Designing an antibody Fv against the kinase RsbW

The surface this antibody covered on RsbW, a serine/threonine-protein kinase from Hoyosella, consisted of helical stretches and a short loop rich in proline and asparagine. The helices presented hydrophobic side chains beside a run of acidic ones. Every structure and outcome here came from computational prediction, with nothing measured in an assay.

The target sequence was: MTAANRSEIHRDATVRVAVRADLEYLHVFRGVAELMSASAGFDYDATDDLRLAVDEIAATLIEISASDSDVLCEFRENGSGLHVTMTADYAVAPLPNPNNFRWHIVKTLTDELSWDEDLDPAQRDGADGVRPKTVVRIVKRKAPSPRGRS

The starting antibody was: VH: QVQLQQSGPRLVRPSQTLSLTCAISGDSVTSDLVEWSWIRQSPSRGLEWLGRTYYYSKWFDDYAVSVKSRITVNPDTSRNQFTLQLNSVTPEDTALYYCARVEYELNSPGFFAEYWGQGTLVTVSS VL: QSALTQPASVSGSPGQSITISCTGTSSDIGDYDSVSWYQQHPDKAPKVLLYEVSKRASGVSSRFSGSKSGNTASLTISGLQAEDQADYHCSSRDEQRYLVFGGGTKLTVL

Computed backbone of the complex, before any changes:
């Protein structure tokens, strides 16, 4: 092996995991979140924060999903941190009130939280090929400090 | 039946630390979907929330901006209690202090404090 | 300075209905349904009456009802009784879910 044959190449890592919308599979997302956090170089406390945030989002999405649908989680690391996008493939209920305890925990443990509910509630349910989706996004930035470094 | 029993001194000198304890019976300080708060009451300010501690996979605490630099709320699982420490007190900290169990639901914004301690009137004077 | 504004006092005669207001902002009352109401008799700890705007706590009479319009929540006491003479406090959560209280309202039953 020779360090002289190339300089370090930065690459965004993308991992996609999909499971049936069932609380039985919640631990899969938790486990992948731990692995992605460690791979991105987050410390133990930040990894624990991310794991809990992903757990709460996944549980929420499963609870609003049709039982025969999937929940997808995409992990993407880049220079700013770890970006997690979770999608309920077929949402049959709206997201709970954003001032609930669950969203409070996610907001506390992450640096950014956003969501989109894909379809207008006025759309007819049962339409062929129309499945309302709900997407939740979080970002965990690498350890910020007063001068940008811990 | 849940009961909250307060203890602590009723007279504290300015610049010292006010310490109060709230002992819990009929529930656990680690119970789900509850937070353990300190609230004080004075004629000039009414009811004023000071801070909380709660357990959800790990311990969280939050403090009112007005006291954040001086306050600590600590759980004690071995004694099933939680405490208030308020540093550098002044006469403006004279108040009736309550501990309270605030209950909420996972997916809704509602909350209520059904169980309160008996109250401790703390006077800060020299 | 209270985060939520209540009238300092209200009064009514037995049998009447009275309403106590609690005004905040979009971030503590308007956008969320986190308002709760407490009754406090002299020398007693507060007792919860309502939570989540209009839900009655266990054992609370249906004479107590709650509502919200915009940034103002209201507690209505119908069929006023002498025992209703007390202080009434509204409470809510701010956007960080910290508890906030109104200044309190003294209800006098004439």
């Amino acid at each position: 092996m020779t360090a002289a044959n190339r300089s370090e190449i930065h690459r965004d890592a993308t991992v996609r995991v999909a499971v049936r919308a069932d609380l039985e599979y919640l631990h899969v997302f938790r486990g992948v979140a731990e692995l992605m956090s460690a791979s991105a170089g987050f410390d133990y406390d930040a990894t624990d924060d991310l794991r809990l945030a992903v757990d709460e989002i996944a549980a929420t999405l499963i609870e609003i999903s049709a039982s025969d649908s999937d929940v997808l989680c995409e992990f993407r690391e880049n220079g700013s941190g770890l970006h997690v996008t979770m999608t309920a493939d077929y949402a049959v209920a709206p997201l709970p009130n954003p001032n609930n305890f669950r969203w409070h925990i996610v907001k506390t443990l992450t640096d950014e939280l956003s969501w989109d509910e894909d379809l207008d509630p006025a759309q007819r349910d049962g339409a062929d090929g129309v499945r309302p989706k709900t997407v939740v996004r979080i970002v965990k930035r690498k350890a910020p400090s007063p001068r940008g470094r811990s | 039946q849940v009961q909250l029993q307060q203890s602590g001194p009723r007279l504290v000198r300015p610049s010292q630390t006010l310490s109060l304890t709230c002992a819990i019976s009929g529930d656990s300080v680690t119970s789900d979907l509850v937070e353990w708060s300190w609230i004080r009451q004075s004629p000039s300010r009414g009811l004023e929330w000071l801070g909380r501690t709660y357990y959800y996979s790990k311990w969280f605490d939050d403090y009112a901006v007005s006291v954040k630099s001086r306050i600590t709320v600590n759980p004690d699982t071995s004694r099933n209690q939680f405490t208030l420490q308020l540093n550098s007190v002044t006469p403006e900290d004279t108040a009736l202090y309550y501990c309270a169990r605030v209950e909420y639901e996972l997916n809704s914004p509602g909350f209520f404090a059904e169980y309160w301690g008996q109250g401790t009137l703390v006077t800060v004077s020299s | 300075q209270s985060a939520l504004t209540q009238p300092a006092s209200v009064s009514g005669s037995p049998g009447q209905s009275i309403t106590i207001s609690c005004t905040g902002t979009s971030s503590d009352i308007g956008d969320y349904d986190s308002v709760s109401w407490y009754q406090q008799h002299p020398d007693k700890a507060p007792k919860v009456l309502l939570y989540e705007v209009s839900k009655r706590a266990s054992g609370v009479s249906s004479r107590f009802s709650g509502s919200k319009s915009g940034n103002t929540a209201s507690l209505t006491i119908s069929g006023l009784q002498a025992e209703d003479q007390a202080d009434y406090h509204c409470s809510s959560r701010d956007e960080q879910r910290y508890l906030v209280f109104g200044g309190g309202t003294k209800l006098t039953v004439l």

Numbering ran sequentially along each chain, with no antibody scheme. In the starting model, heavy-chain Y54, Y56, Y104 and L106 and light-chain R97 surrounded target F101, while heavy-chain F60 lay against target I105, T108 and L109. Each trial was compared with the baseline, meaning the best design up to that point.

Trial 1 made the heavy-chain changes Y56N and Y104T and scored far below the baseline. Y56 had hydrogen-bonded to target E56 and rested against target F101 and I105, and Y104 had also met F101. The variant could not be placed reliably on the target, so its contacts were unknown. Losing both aromatic rings was a plausible cause, though their shares could not be separated.

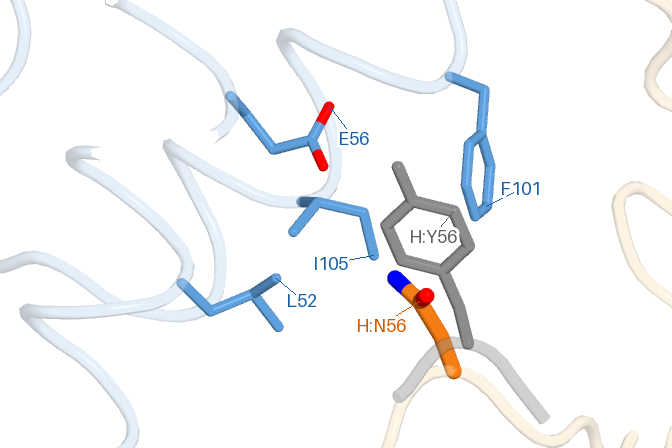
Heavy-chain Y56N is laid onto the earlier pose near target L52, E56, F101 and I105, with the old side chain gray, the new one orange and target residues blue. These views use one predicted model apiece and draw its polar contacts as dashes; the description keeps to bonds found in a majority of the models.

Trial 2 paired heavy-chain L106F with light-chain Y32I and ranked about level with the baseline. Phenylalanine met target F101 and R102 just as leucine had. Isoleucine gave up the tyrosine's contact with target N99, but light-chain D31 formed a hydrogen bond there, perhaps compensating. Neither change was kept.

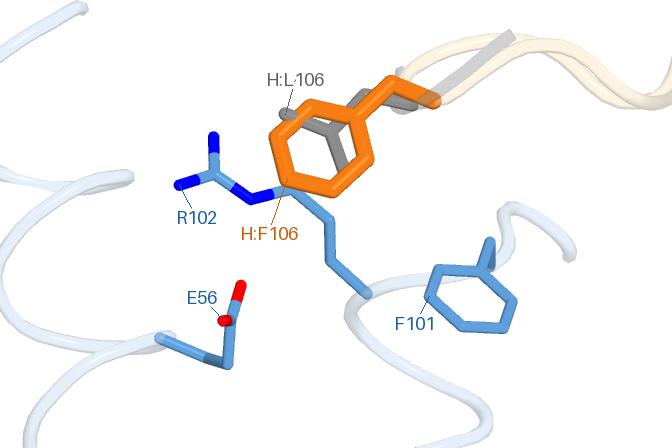
Heavy-chain L106F is shown with target E56, F101 and R102.

In trial 3, heavy-chain S57Y and K58H with light-chain S34A lowered predicted affinity. K58 had formed a salt bridge with target D49, which the shorter, mostly neutral histidine only grazed. Tyrosine kept the serine's contact with target L52, and alanine lost a marginal one with target N99. The missing charge pair was the most visible loss, although the added bulk at heavy-chain position 57 may also have mattered.

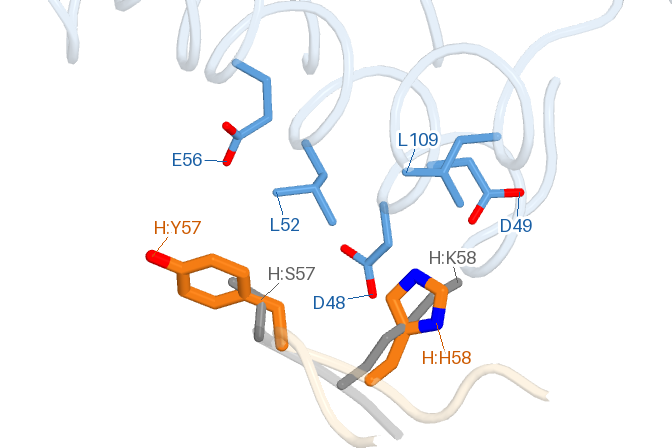
Heavy-chain K58H and S57Y appear beside target D48, D49, L52, E56 and L109.

Trial 4 combined heavy-chain Y56L and Y104V and ranked far worse. Again the prediction settled on no trustworthy arrangement of the complex. Both replacements were hydrophobic, which suggested that greasiness alone could not stand in for this pair of tyrosines around target F101. Leucine also had no hydroxyl to offer target E56.

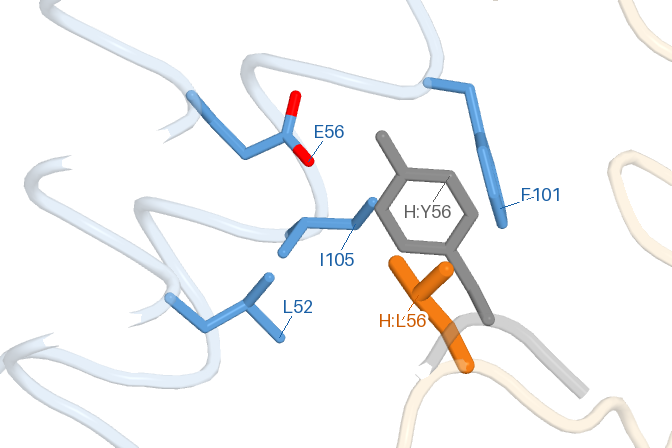
Heavy-chain Y56L is drawn with target L52, E56, F101 and I105.

Trial 5 joined heavy-chain Y104T to light-chain R93K and Q96E and scored above the baseline. Threonine still touched target F101, while the new light-chain residues, like the old, only brushed target N99 and H104, respectively. The gains lay elsewhere: heavy-chain L33 reached target F101, heavy-chain Y54 reached target I105, and heavy-chain D62, in the framework, hydrogen-bonded to target H104. No single change could be credited, and all three entered the baseline. Since Y104T was tolerated here, suspicion for trial 1 fell mainly on the loss of heavy-chain Y56.

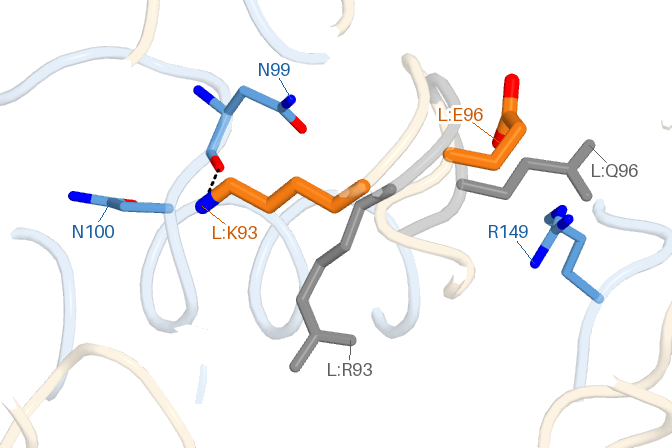
Light-chain Q96E and R93K are shown with target N99, N100 and R149.

Trial 6, heavy-chain Y54S with light-chain D94G, was computed to be unfavorable. The tyrosine had lain against target F101 and I105, whereas serine made no lasting contact. Glycine lost the backbone hydrogen bond that D94 had made with target N99, possibly by loosening the loop. Either loss could have explained the result.

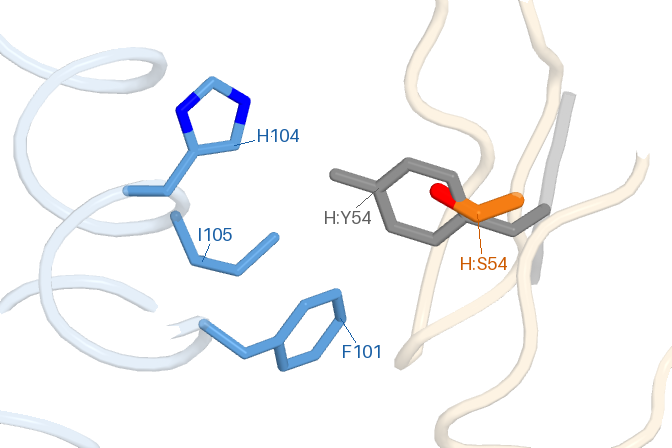
Heavy-chain Y54S appears near target F101, H104 and I105.

With light-chain D31A and R97T in trial 7, predicted affinity fell. The long arginine had stretched along target N100, F101 and H104, and threonine held none of them. Alanine gained a backbone hydrogen bond to target N99, where the aspartate had only skimmed target N97, but that apparently did not repay the lost reach.

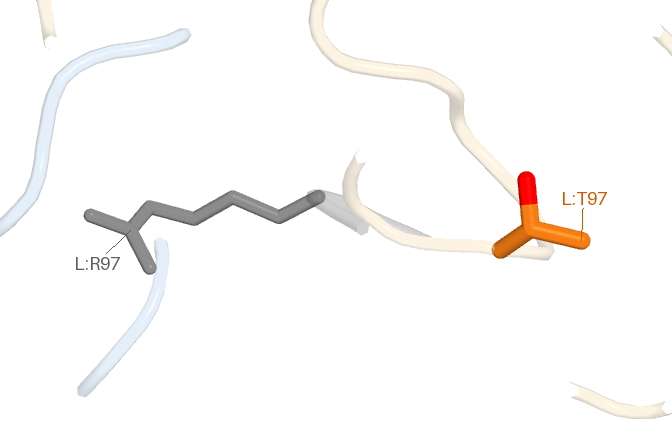
Light-chain R97T is shown with the old binder laid onto the new pose and no target residue close enough to draw.

Trial 8 introduced heavy-chain S57R and L106Y with light-chain R97K and scored far below the baseline. The new arginine added a salt bridge to target D55, and the tyrosine touched target F101 as well as R102. Lysine kept target H104 and hydrogen-bonded to target N99, but left N100 and F101. That shift may have been costly, yet the contacts did not explain so large a drop. A new salt bridge was no guarantee of a better design.

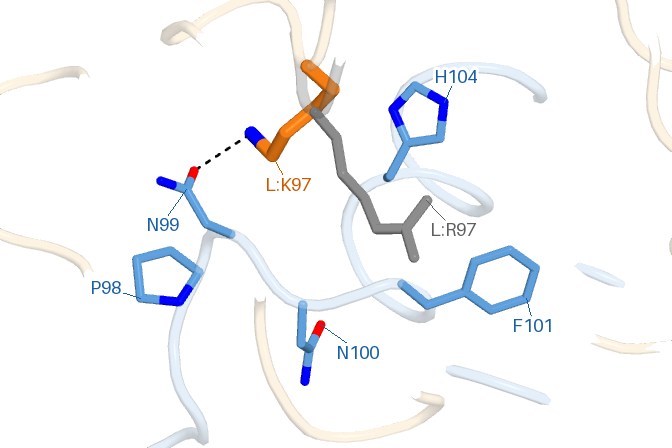
Light-chain R97K is drawn beside target P98, N99, N100, F101 and H104.

Trial 9 made the heavy-chain changes T30S, Y54L and S57Y and ranked worse. Position 30 stayed off the target, leucine kept target F101 but lost I105, and the new tyrosine met target L52 as serine had. Every design with a large residue at heavy-chain position 57 had ranked below its baseline, hinting at limited room there, although other changes always came along.

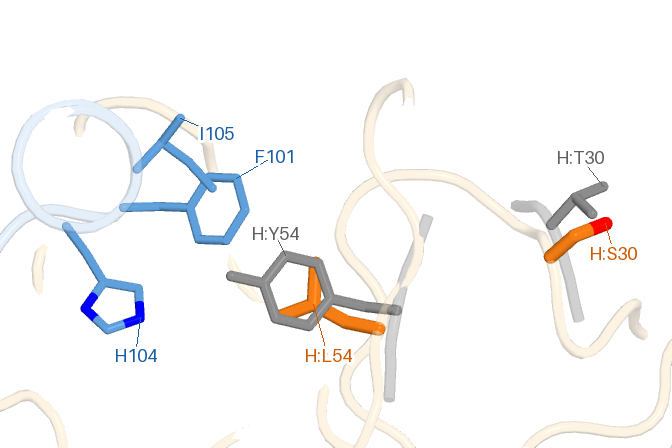
Heavy-chain Y54L and T30S are shown with target F101, H104 and I105.

In trial 10, heavy-chain Y54T and light-chain Y32H left predicted affinity essentially unchanged. Threonine held target F101 without I105, and histidine traded contact with target N99 for a faint touch on N97. A ring at heavy-chain position 54 thus seemed dispensable, and losing I105 there looked an unlikely sole explanation for trial 9. The baseline stayed as it was.

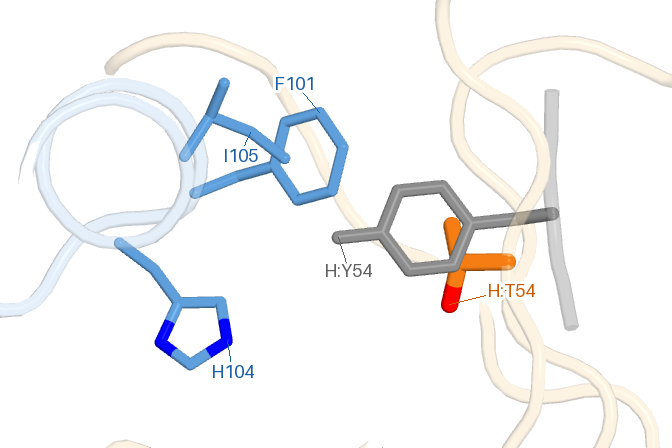
Heavy-chain Y54T appears with target F101, H104 and I105.

Trial 11 paired heavy-chain Y56M with light-chain R97V and was computed to be strongly unfavorable. Methionine retained target I105 but lost both F101 and the hydrogen bond to E56, and heavy-chain L33 also slipped off F101. Valine still reached target F101 and H104, with N99 in place of N100. The contacts pointed mainly toward the missing tyrosine, without clearing the valine.

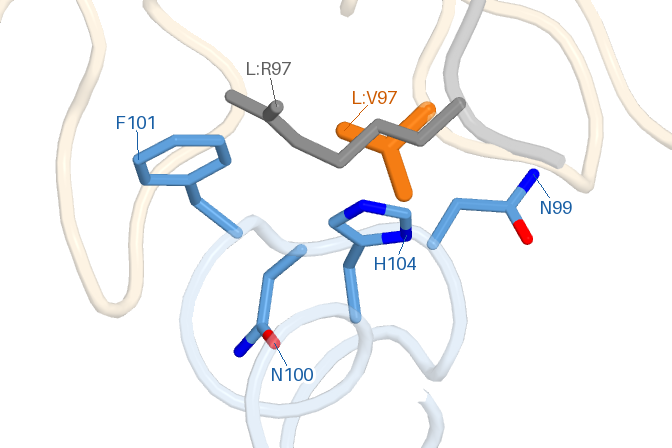
Light-chain R97V is shown against target N99, N100, F101 and H104.

Trial 12, heavy-chain T104F with light-chain R97W, scored below the baseline. Both rings kept the contacts of the residues they replaced. Their neighbors did not: heavy-chain L33 and Y56 came away from target F101, and heavy-chain Y54 from target I105. The extra bulk may have wedged the site open, undoing some of the packing gained in trial 5.

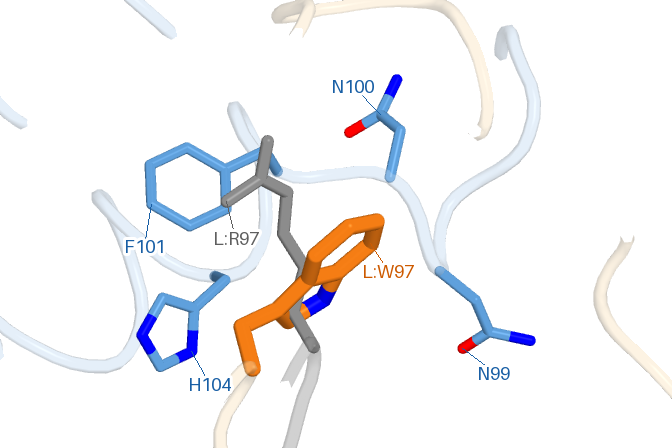
Light-chain R97W is drawn with target N99, N100, F101 and H104.

With heavy-chain Y54F and F112P in trial 13, predicted affinity rose. Phenylalanine covered target F101 and I105 as tyrosine had, so that packing needed no hydroxyl. Position 112 had no stable target contact before or after, yet heavy-chain L106 and S108 gained backbone-to-backbone hydrogen bonds with target F101. Proline restricts the backbone and may have shaped their loop, CDR-H3, though its effect was not isolated. Both changes were carried forward.

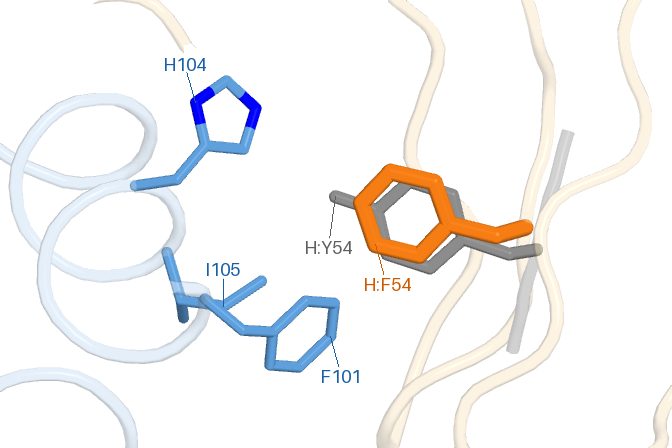
Heavy-chain Y54F appears beside target F101, H104 and I105.

Trial 14 combined heavy-chain F60Y and L106Q and ranked far worse. Tyrosine kept target I105, T108 and L109 but lost L52. Glutamine held target R102 and gained a backbone hydrogen bond to N100, but let go of F101, to which heavy-chain S108 also lost its hydrogen bond. Both changes put polar groups against largely hydrophobic surface, a likely cost.

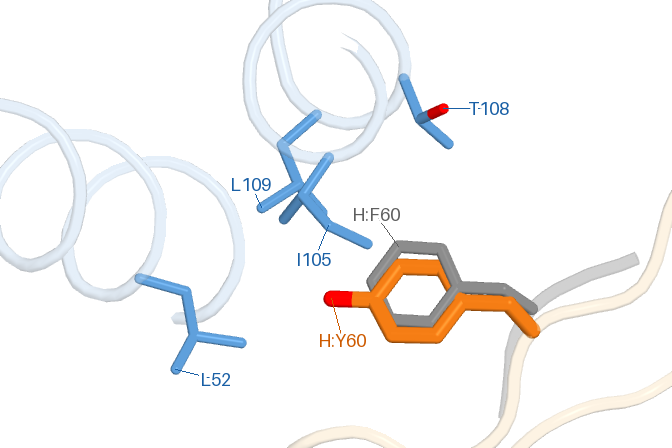
Heavy-chain F60Y is shown with target L52, I105, T108 and L109.

In trial 15, heavy-chain F60W and N107S with light-chain Y32K made predicted affinity fall steeply. Tryptophan lost target T108, serine gave up the asparagine's hydrogen bond to target E63 and its contact with P96, and lysine scarcely reached the target loop where the tyrosine had rested. Heavy-chain Y56, S57 and D62 lost contacts too, suggesting that the larger ring disturbed its neighbors, though the blame could not be divided.

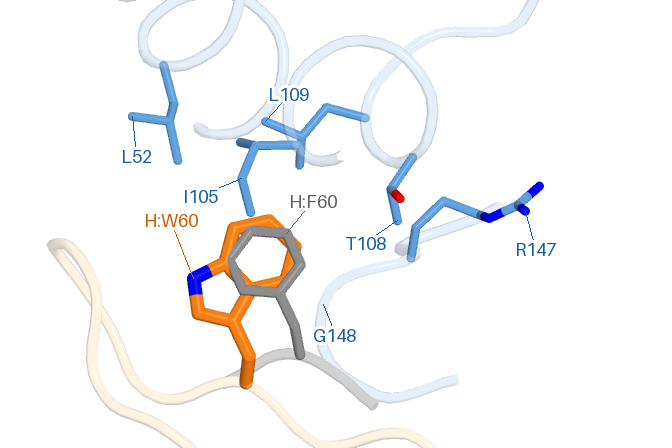
Heavy-chain F60W is drawn near target L52, I105, T108, L109, R147 and G148.

Trial 16, light-chain D28N and L99E, was computed to be favorable. Neither position engaged the target before or after. Elsewhere, heavy-chain D62 settled against target H104 and heavy-chain N107 gained a hydrogen bond to target R102, while heavy-chain L106 lost its backbone bond to target F101 and light-chain R97 left target N99 and N100. The effect was presumably indirect, and these mixed shifts did not clearly explain it. Both changes were kept.

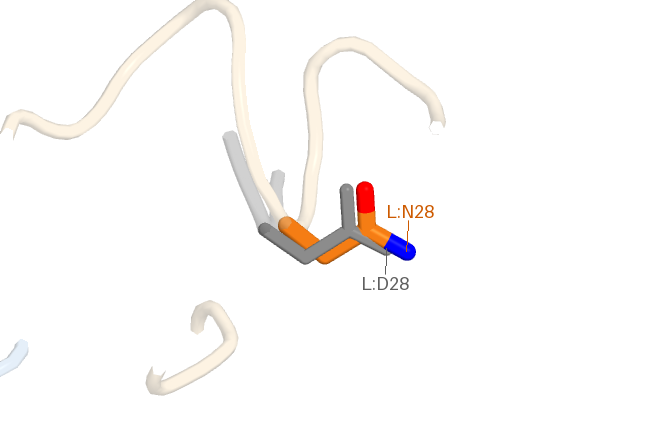
Light-chain D28N is shown with no target residue near enough to draw.

The best design therefore carried heavy-chain Y54F, Y104T and F112P with light-chain D28N, R93K, Q96E and L99E. It ranked far better than the start, and its interface was predicted with confidence.

Its sequence was: VH: QVQLQQSGPRLVRPSQTLSLTCAISGDSVTSDLVEWSWIRQSPSRGLEWLGRTFYYSKWFDDYAVSVKSRITVNPDTSRNQFTLQLNSVTPEDTALYYCARVETELNSPGFPAEYWGQGTLVTVSS VL: QSALTQPASVSGSPGQSITISCTGTSSNIGDYDSVSWYQQHPDKAPKVLLYEVSKRASGVSSRFSGSKSGNTASLTISGLQAEDQADYHCSSKDEERYEVFGGGTKLTVL

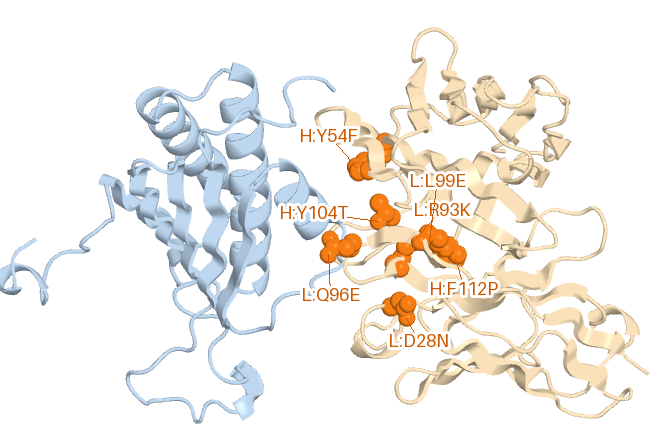
The whole final complex is shown with the target pale blue, the binder pale orange and the side chains that differ from the start as orange spheres.

The predictions favored a binder that enclosed target F101 and the adjoining hydrophobic helix face while pairing with the acids alongside. On the heavy chain, that meant tyrosine at 56 to combine ring packing with a hydrogen bond to target E56, phenylalanine at 60 against target I105, T108 and L109, and lysine at 58 opposite target D49. Phenylalanine suited heavy-chain position 54, though threonine was tolerated. Heavy-chain CDR-H3 did best with a compact threonine at 104, a hydrophobic residue at 106, asparagine at 107 toward target E63 and R102, and proline at 112. Heavy-chain D62 and light-chain R97 held target H104, and light-chain D94 held target N99.

Because changes always came in groups, these preferences remained inferences. The predictions argued against replacing heavy-chain Y56 or light-chain R97, enlarging heavy-chain S57, removing the charge of heavy-chain K58, adding polarity at heavy-chain L106, or making heavy-chain F60 larger or more polar.